The target is an ATPase from Bacteroidota.

Target sequence: MKRAVYITGAESTGKSTLTHGLAAHYGAPAVDEFARTYLETLKGPYTYQDLLIIAEGQLEAIRTHRNDELVFYDTDLINIKVWFEEVYKKCPDWLKAAVRLYGHGSYLVCQPDIPWVSDPQRENPERREYLNERYESELDRAGFAWYRVSGTGPDRLASAVRIVDRLLKTDN

Starting binder sequence: DIFARYRQSIGAFRDLSQHERLAVMIELLREMIDELGLDDADAEELSRIEALYERNNDDKALFAFWPLLDKVEDAAEARRRAAQ

Predicted starting complex, target first:
């Protein structure tokens, strides 16, 4: 049975580290956040057009892996939907629909247990808890299963492994 | 894989509007359908997507585009497996 596991959460919550740790543990693909690579190519601040491209790129990465038996994603379409709404106060209808078509899976929501690291292309640290509440609310609205992941380093990975193990047993 | 090339060059399309990027995507999907020789139903759905695109209804065109691309990509993979 195909299983998509999304690692989501606000900036500077350790999503990338957890994604790769889980992928290594299960011997499964890790899909990096499209936005991170894309934003590194920009010489100035991003625009609404850039966020459209980011959404398109993330959707394409998800579509590419739609038939994998197990895959771990650094971020998800709901994260980008919230990004549109928080920055631009709107979200394209196609992305809202894409969440319904392609967003099925299980979500691990990284808690802001690690220190903030500044990023000129990202939100400020005072919003990490607010954004996580937005993600959880949107996941509930979409009917997607989600789980909080707390802690740091190996303890965080061990906690996430316990969650994913339960998910894989339920599929069997 | 035509869309693998698109994915590798998506940043090069930064100066195109969403509408203009959709035109590129539709043309790539047409090439895939022609190459695979898929049936009239797939060609007709692409024509519907093109009509939405031409009316600047990009949201509906994009929404219809991805399920068709999934179908075409899955058909291509099935043919490759059958040929082995």
């Amino acid at each position: 049975m195909k299983r998509a596991v999304y690692i989501t959460g606000a900036e500077s919550t350790g999503k990338s580290t957890l994604t790769h740790g889980l992928a290594a543990h299960y011997g499964a693909p890790a899909v990096d956040e499209f936005a991170r690579t894309y934003l590194e190519t920009l010489k100035g601040p991003y625009t609404y057009q850039d966020l459209l491209i980011i959404a398109e790129g993330q959707l394409e990465a998800i579509r590419t892996h739609r038939n994998d038996e197990l895959v771990f994603y650094d971020t998800d379409l709901i994260n980008i939907k919230v990004w549109f709404e928080e920055v631009y106060k709107k979200c394209p209808d196609w992305l809202k629909a894409a969440v319904r078509l392609y967003g099925h899976g299980s979500y691990l929501v990284c808690q802001p247990d690690i220190p903030w690291v500044s990023d000129p292309q990202r939100e400020n640290p005072e919003r990490r808890e607010y954004l996580n509440e937005r993600y959880e609310s949107e996941l509930d609205r979409a009917g997607f299963a989600w789980y909080r992941v707390s802690g740091t380093g190996p303890d965080r990975l061990a906690s996430a492994v316990r969650i994913v193990d339960r998910l894989l047993k339920t599929d069997n | 894989d035509i869309f693998a090339r698109y994915r590798q060059s998506i940043g090069a399309f930064r100066d195109l509007s969403q509408h203009e990027r959709l035109a590129v995507m539709i043309e790539l999907l047409r090439e895939m359908i022609d190459e695979l020789g898929l049936d009239d139903a797939d060609a007709e759905e692409l024509s519907r997507i093109e009509a939405l695109y031409e009316r600047n209804n990009d949201d509906k065109a994009l929404f219809a585009f991805w399920p068709l691309l999934d179908k075409v990509e899955d058909a291509a993979e099935a043919r490759r497996r059958a040929a082995q």

All structures and outcomes described here are model predictions, and none comes from an experiment.

Mutant L69N/D70E behaves in the prediction as a severely compromised binder. In the parent sequence, Leu69 on helix 4 rests against target Arg63, while its neighbour Asp70 forms salt bridges with target Arg63 and Arg66 and a hydrogen bond with Tyr102. The mutant cannot be placed reliably on the target. Keeping the negative charge is apparently not enough, though either mutation could be responsible.

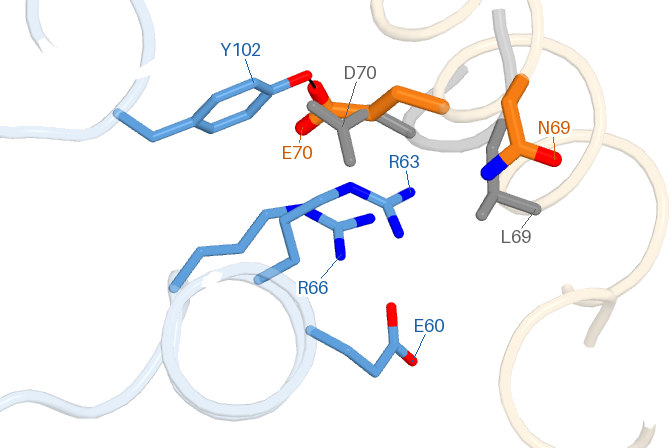
L69N/D70E beside target Arg63, Arg66 and Tyr102, with old side chains in gray, new ones in orange and target residues in blue. The close-ups each come from a single predicted structure, whose polar contacts are dashed; the description keeps to bonds found in a majority of the models.

For R7E/A12E, the computed verdict is destabilizing for binding. Binder Arg7, on helix 1, pairs with target Glu60 and hydrogen-bonds to Thr64. Glu7 holds neither partner, and position 12 makes no lasting contact before or after. The salt bridge from binder Arg14 to target Asp50 also disappears. Losing the arginine beside an acidic target residue is the likelier cause.

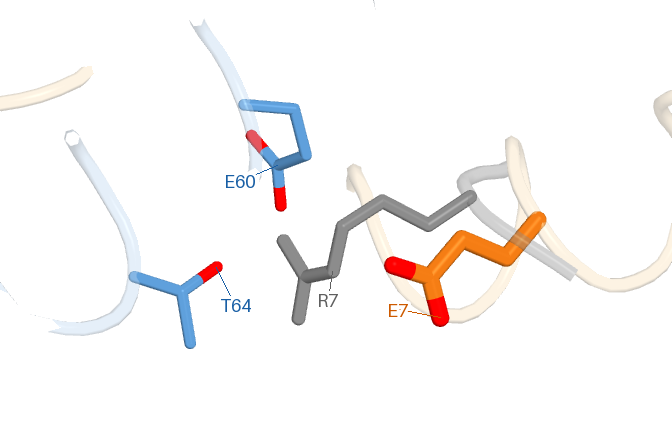
R7E with target Glu60 and Thr64.

The predicted binding outlook for W66M/L69K is strongly negative. On helix 4 of the parent sequence, Trp66 lies against target Leu59, Arg63 and Tyr102, and Leu69 also meets Arg63. No dependable complex emerges for the mutant. Methionine may cover this surface less well than a broad ring, and lysine may be repelled by the target arginine.

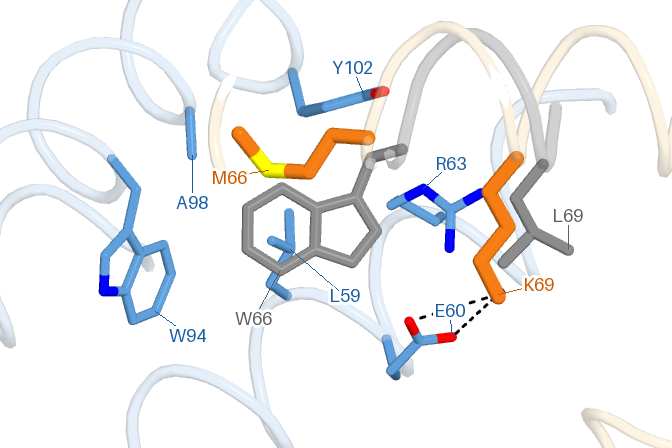
W66M/L69K with target Leu59, Arg63, Trp94 and Tyr102.

With R7I/L69I, the modelled complex seems far more loosely bound. Isoleucine cannot reproduce the polar bonds from binder Arg7 to target Glu60 and Thr64, and at position 69 it reshapes the side chain that meets target Arg63. Both could matter, but the mutant's placement is too uncertain to tell.

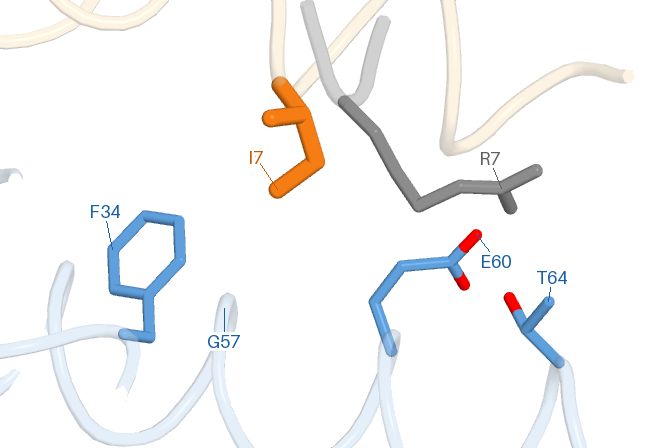
R7I with target Phe34, Gly57, Glu60 and Thr64.

The R14L/L62F mutant's predicted affinity for the target decreases sharply. In the parent sequence, loop residue Arg14 lies along target Leu42 and Ile53 and pairs with Asp50, while Leu62 on helix 4 touches target Trp94. The mutant has no trustworthy binding geometry. Leu14 gives up the charge and Phe62 adds bulk, either of which might disturb the fit.

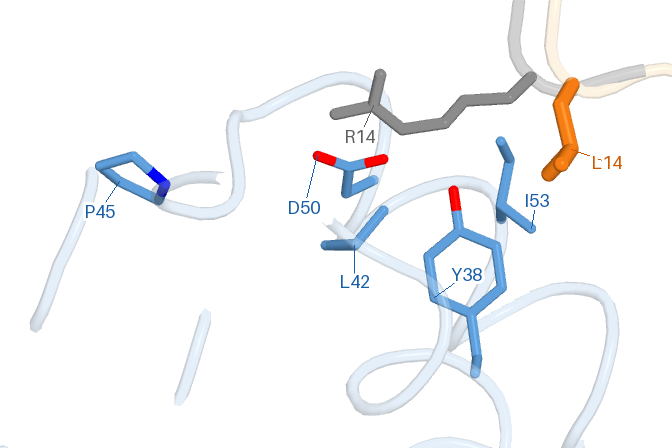
R14L with target Tyr38, Leu42, Asp50 and Ile53.

Under Q18I/D70Q, the computed affinity moves steeply downward. Binder Gln18, on helix 2, sits against target Leu52 and hydrogen-bonds to Glu56, a bond that an isoleucine side chain cannot make. Gln70 lacks the charge that binder Asp70 offers to target Arg63 and Arg66. These are plausible costs, although the mutant yields no reliable structure to check them against.

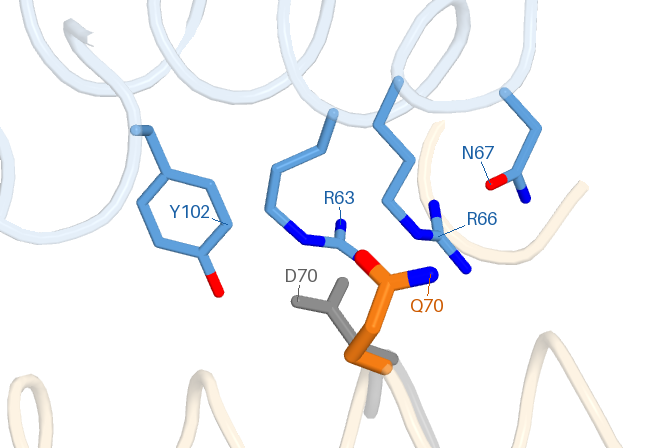
D70Q, superimposed on the parent sequence's pose, with target Arg63, Arg66, Asn67 and Tyr102.

Mutant F13L/W66Y is predicted to behave as an improved binder. Binder Tyr66 keeps the tryptophan's contacts with target Leu59, Arg63 and Tyr102 and also reaches Trp94. In the binder's loop, Phe13 only grazes target Ile53, and Leu13 makes no persistent contact. The new aromatic contact may outweigh losses elsewhere, including the backbone hydrogen bond from binder Leu16 to target Gln49, but neither mutation is tested alone. This mutant becomes the parent sequence.

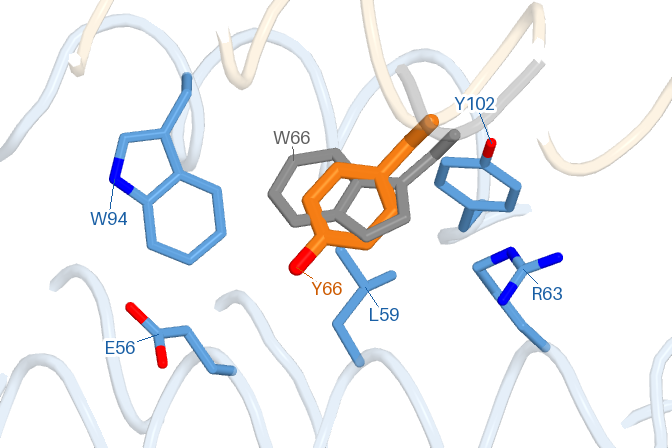
W66Y with target Leu59, Arg63, Trp94 and Tyr102.

The change D70W/D74W is computed to be strongly destabilizing for binding. In the parent sequence, both helix 4 aspartates pair with target Arg66, and Asp70 also pairs with target Arg63. Binder Trp70 instead lies against target Leu101 and Tyr102, while Trp74 finds no steady partner. The added ring surface seems a poor exchange for the salt bridges.

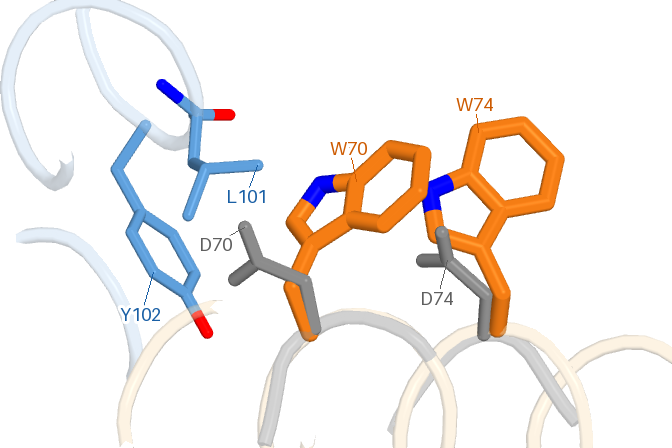
D70W/D74W with target Leu101 and Tyr102, the old binder superimposed on the new pose.

For F3Y/D70T, the predicted binding outlook is strongly positive. On helix 1, Phe3 has no stable contact, whereas Tyr3 leans on target Glu60 and hydrogen-bonds to it. Binder Thr70 gives up the aspartate's salt bridges but hydrogen-bonds to target Arg63 and Tyr102 and still touches Arg66. Position 70 therefore seems not to need a charge, at least alongside Tyr3. The credit cannot be divided, and both mutations join the parent sequence.

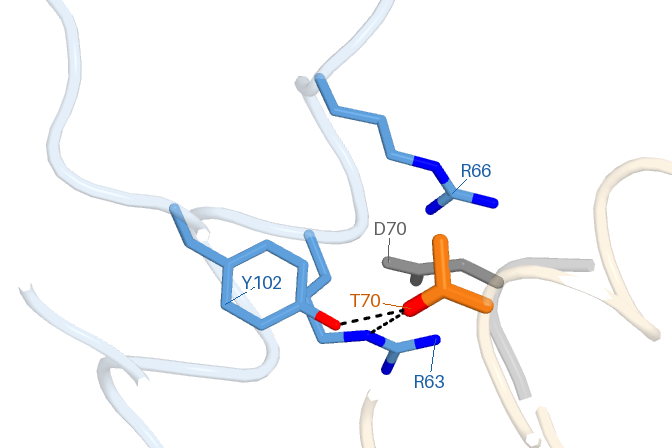
D70T with target Arg63, Arg66 and Tyr102.

With R21K/D74E, the complex seems much more loosely bound in the model. Binder Arg21, on helix 2, rests on target Ile53 and pairs with Glu56, and binder Asp74 pairs with target Arg66. Both charges survive, yet the mutant finds no convincing position. This suggests that side-chain length and shape matter at one or both sites.

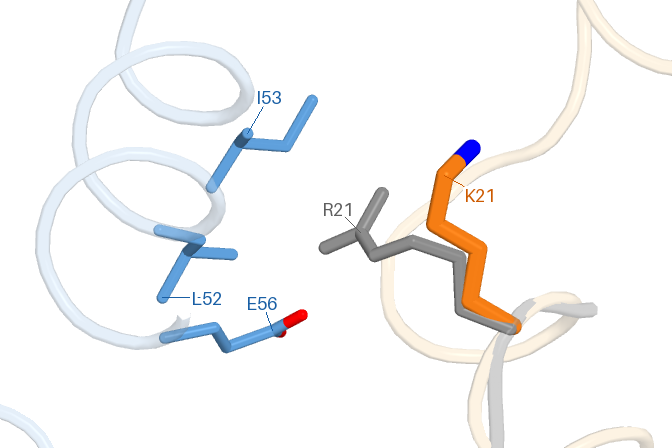
R21K, superimposed on the parent sequence's pose, with target Leu52, Ile53 and Glu56.

The R14Y/Y66V mutant's expected affinity falls a long way. Tyr14 cannot replace the salt bridge from binder Arg14 to target Asp50, and Val66 is probably too short to span target Leu59 and Trp94 as the tyrosine does. Without a dependable model of this complex, both explanations remain inferences.

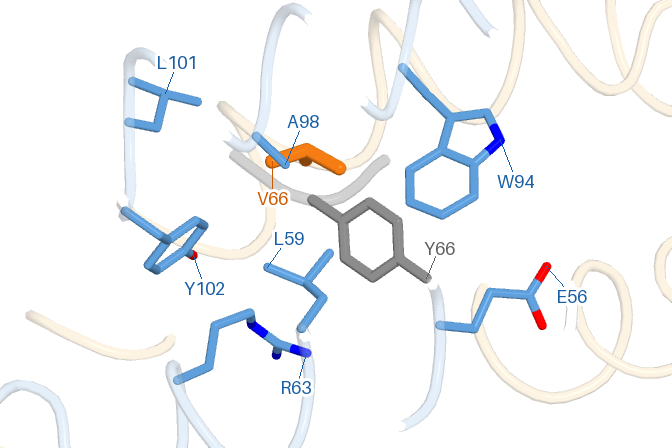
Y66V with target Leu59, Arg63, Trp94 and Tyr102.

Under L13Q/R14I, predicted affinity moves far downward. Binder Leu13 merely brushes target Ile53, so Gln13 has little contact to lose. Ile14, however, keeps none of the arginine's contacts with target Leu42, Asp50 and Ile53, and the hydrogen bond from binder Tyr3 to target Glu60 also goes. Arginine's long stem and charged tip probably suit this mixed patch better than hydrophobicity alone.

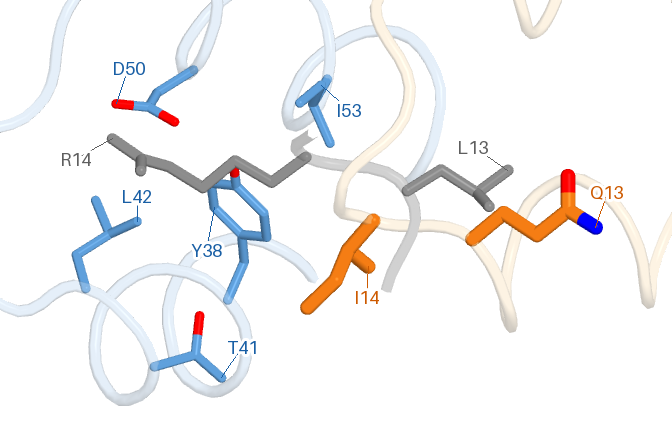
L13Q/R14I with target Tyr38, Leu42, Asp50 and Ile53.

Mutant L13I/Q18L is modelled as a badly compromised binder. Leu18 only skims target Gln49 and Glu56, losing the glutamine's hydrogen bond to Glu56 and its contact with Leu52. Binder Ile13 has no steady partner, and binder Ile10 comes away from target Phe34. The missing amide at position 18 is a reasonable suspect, consistent with the earlier mutant carrying Q18I.

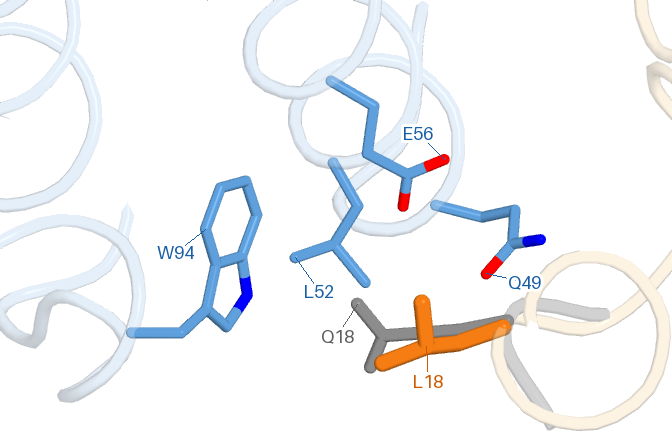
Q18L with target Gln49, Leu52 and Glu56.

On Q18E/D59A, the computed verdict is heavily destabilizing for binding. Glu18 would put a negative charge beside target Glu56, where glutamine can donate a hydrogen bond. Binder Asp59, on helix 4, sits near the like charge of target Asp93, but also hydrogen-bonds to the target backbone at Asp93 and Trp94. Alanine would remove those bonds along with any repulsion. The mutant's own contacts cannot be established.

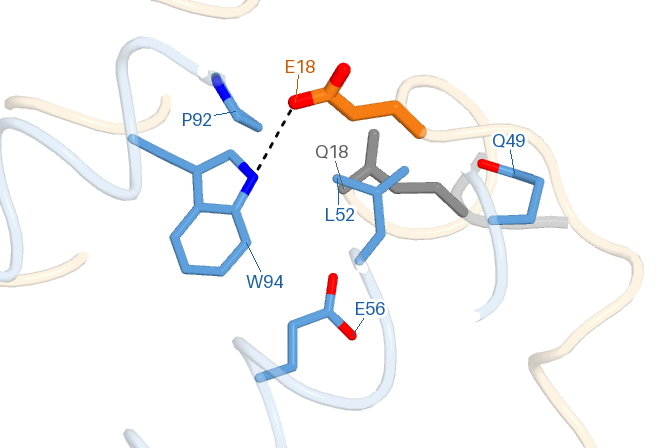
Q18E with target Gln49, Leu52, Glu56 and Trp94.

The modelled binding outlook for Y3A/R7M is very poor. In the parent sequence, Tyr3 and Arg7 both hold target Glu60, and Arg7 also bonds to target Thr64. Neither Ala3 nor Met7 stays in contact, and binder Thr70 loses its hold on target Arg63 and Arg66. Helix 1 appears to depend on these polar anchors.

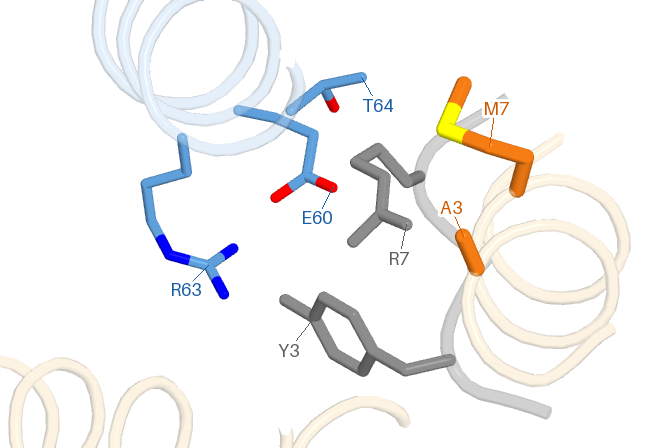
Y3A/R7M with target Glu60, Arg63 and Thr64.

With R7T/T70F, the predicted complex seems more loosely bound. Binder Phe70 settles against target Leu59, Arg63, Arg66 and Tyr102 but lacks the threonine's hydrogen bonds. Thr7 loses the arginine's links to target Glu60 and Thr64, and binder Tyr3 shifts its hydrogen bond from target Glu60 to Glu56. The broader packing apparently does not repay these polar losses.

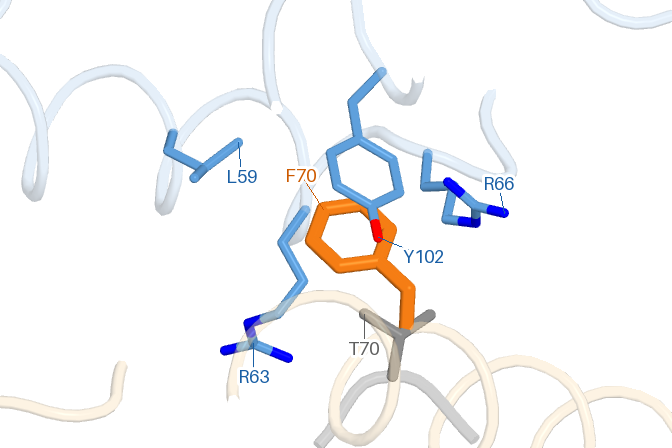
T70F with target Leu59, Arg63, Arg66 and Tyr102.

The best design overall carries F3Y/F13L/W66Y/D70T. It is predicted to bind far better than the starting binder, and its interface is modelled with confidence.

Final binder sequence: DIYARYRQSIGALRDLSQHERLAVMIELLREMIDELGLDDADAEELSRIEALYERNNDDKALFAFYPLLTKVEDAAEARRRAAQ

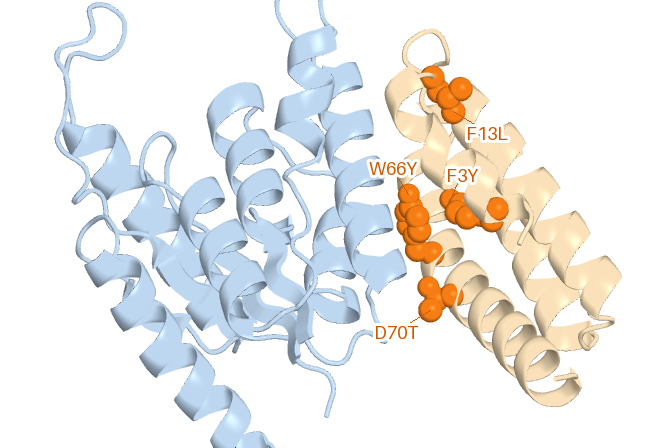
The whole final complex, with the target in pale blue, the binder in pale orange and the side chains that differ from the start as orange spheres.

The predictions favor a binder that matches the target's charged residues while covering the nonpolar surface beside them. Because the mutations come in pairs, each positional preference is an inference. Facing the acidic residues, the favored binder side chains are Tyr3 and Arg7 for target Glu60, Arg14 for target Asp50, and Gln18 and Arg21 for target Glu56. Binder Ile10 adds nonpolar contact with target Phe34.

On helix 4, the predictions favor an aromatic residue at 66, preferably tyrosine, which joins binder Leu62 and Phe63 around target Trp94, with binder Asp59 bonding to the backbone nearby. Target Arg63 and Arg66 are best met by the binder's nonpolar Leu69, small polar Thr70, and acidic Glu73 and Asp74.

The changes to avoid are replacing the binder's arginines at 7 and 14, making position 18 hydrophobic or acidic, removing the ring at 66, and putting bulky aromatics at 70 and 74. Even swaps that preserve charge or size, at 21, 69, 70 and 74, appear in mutants predicted to bind far worse.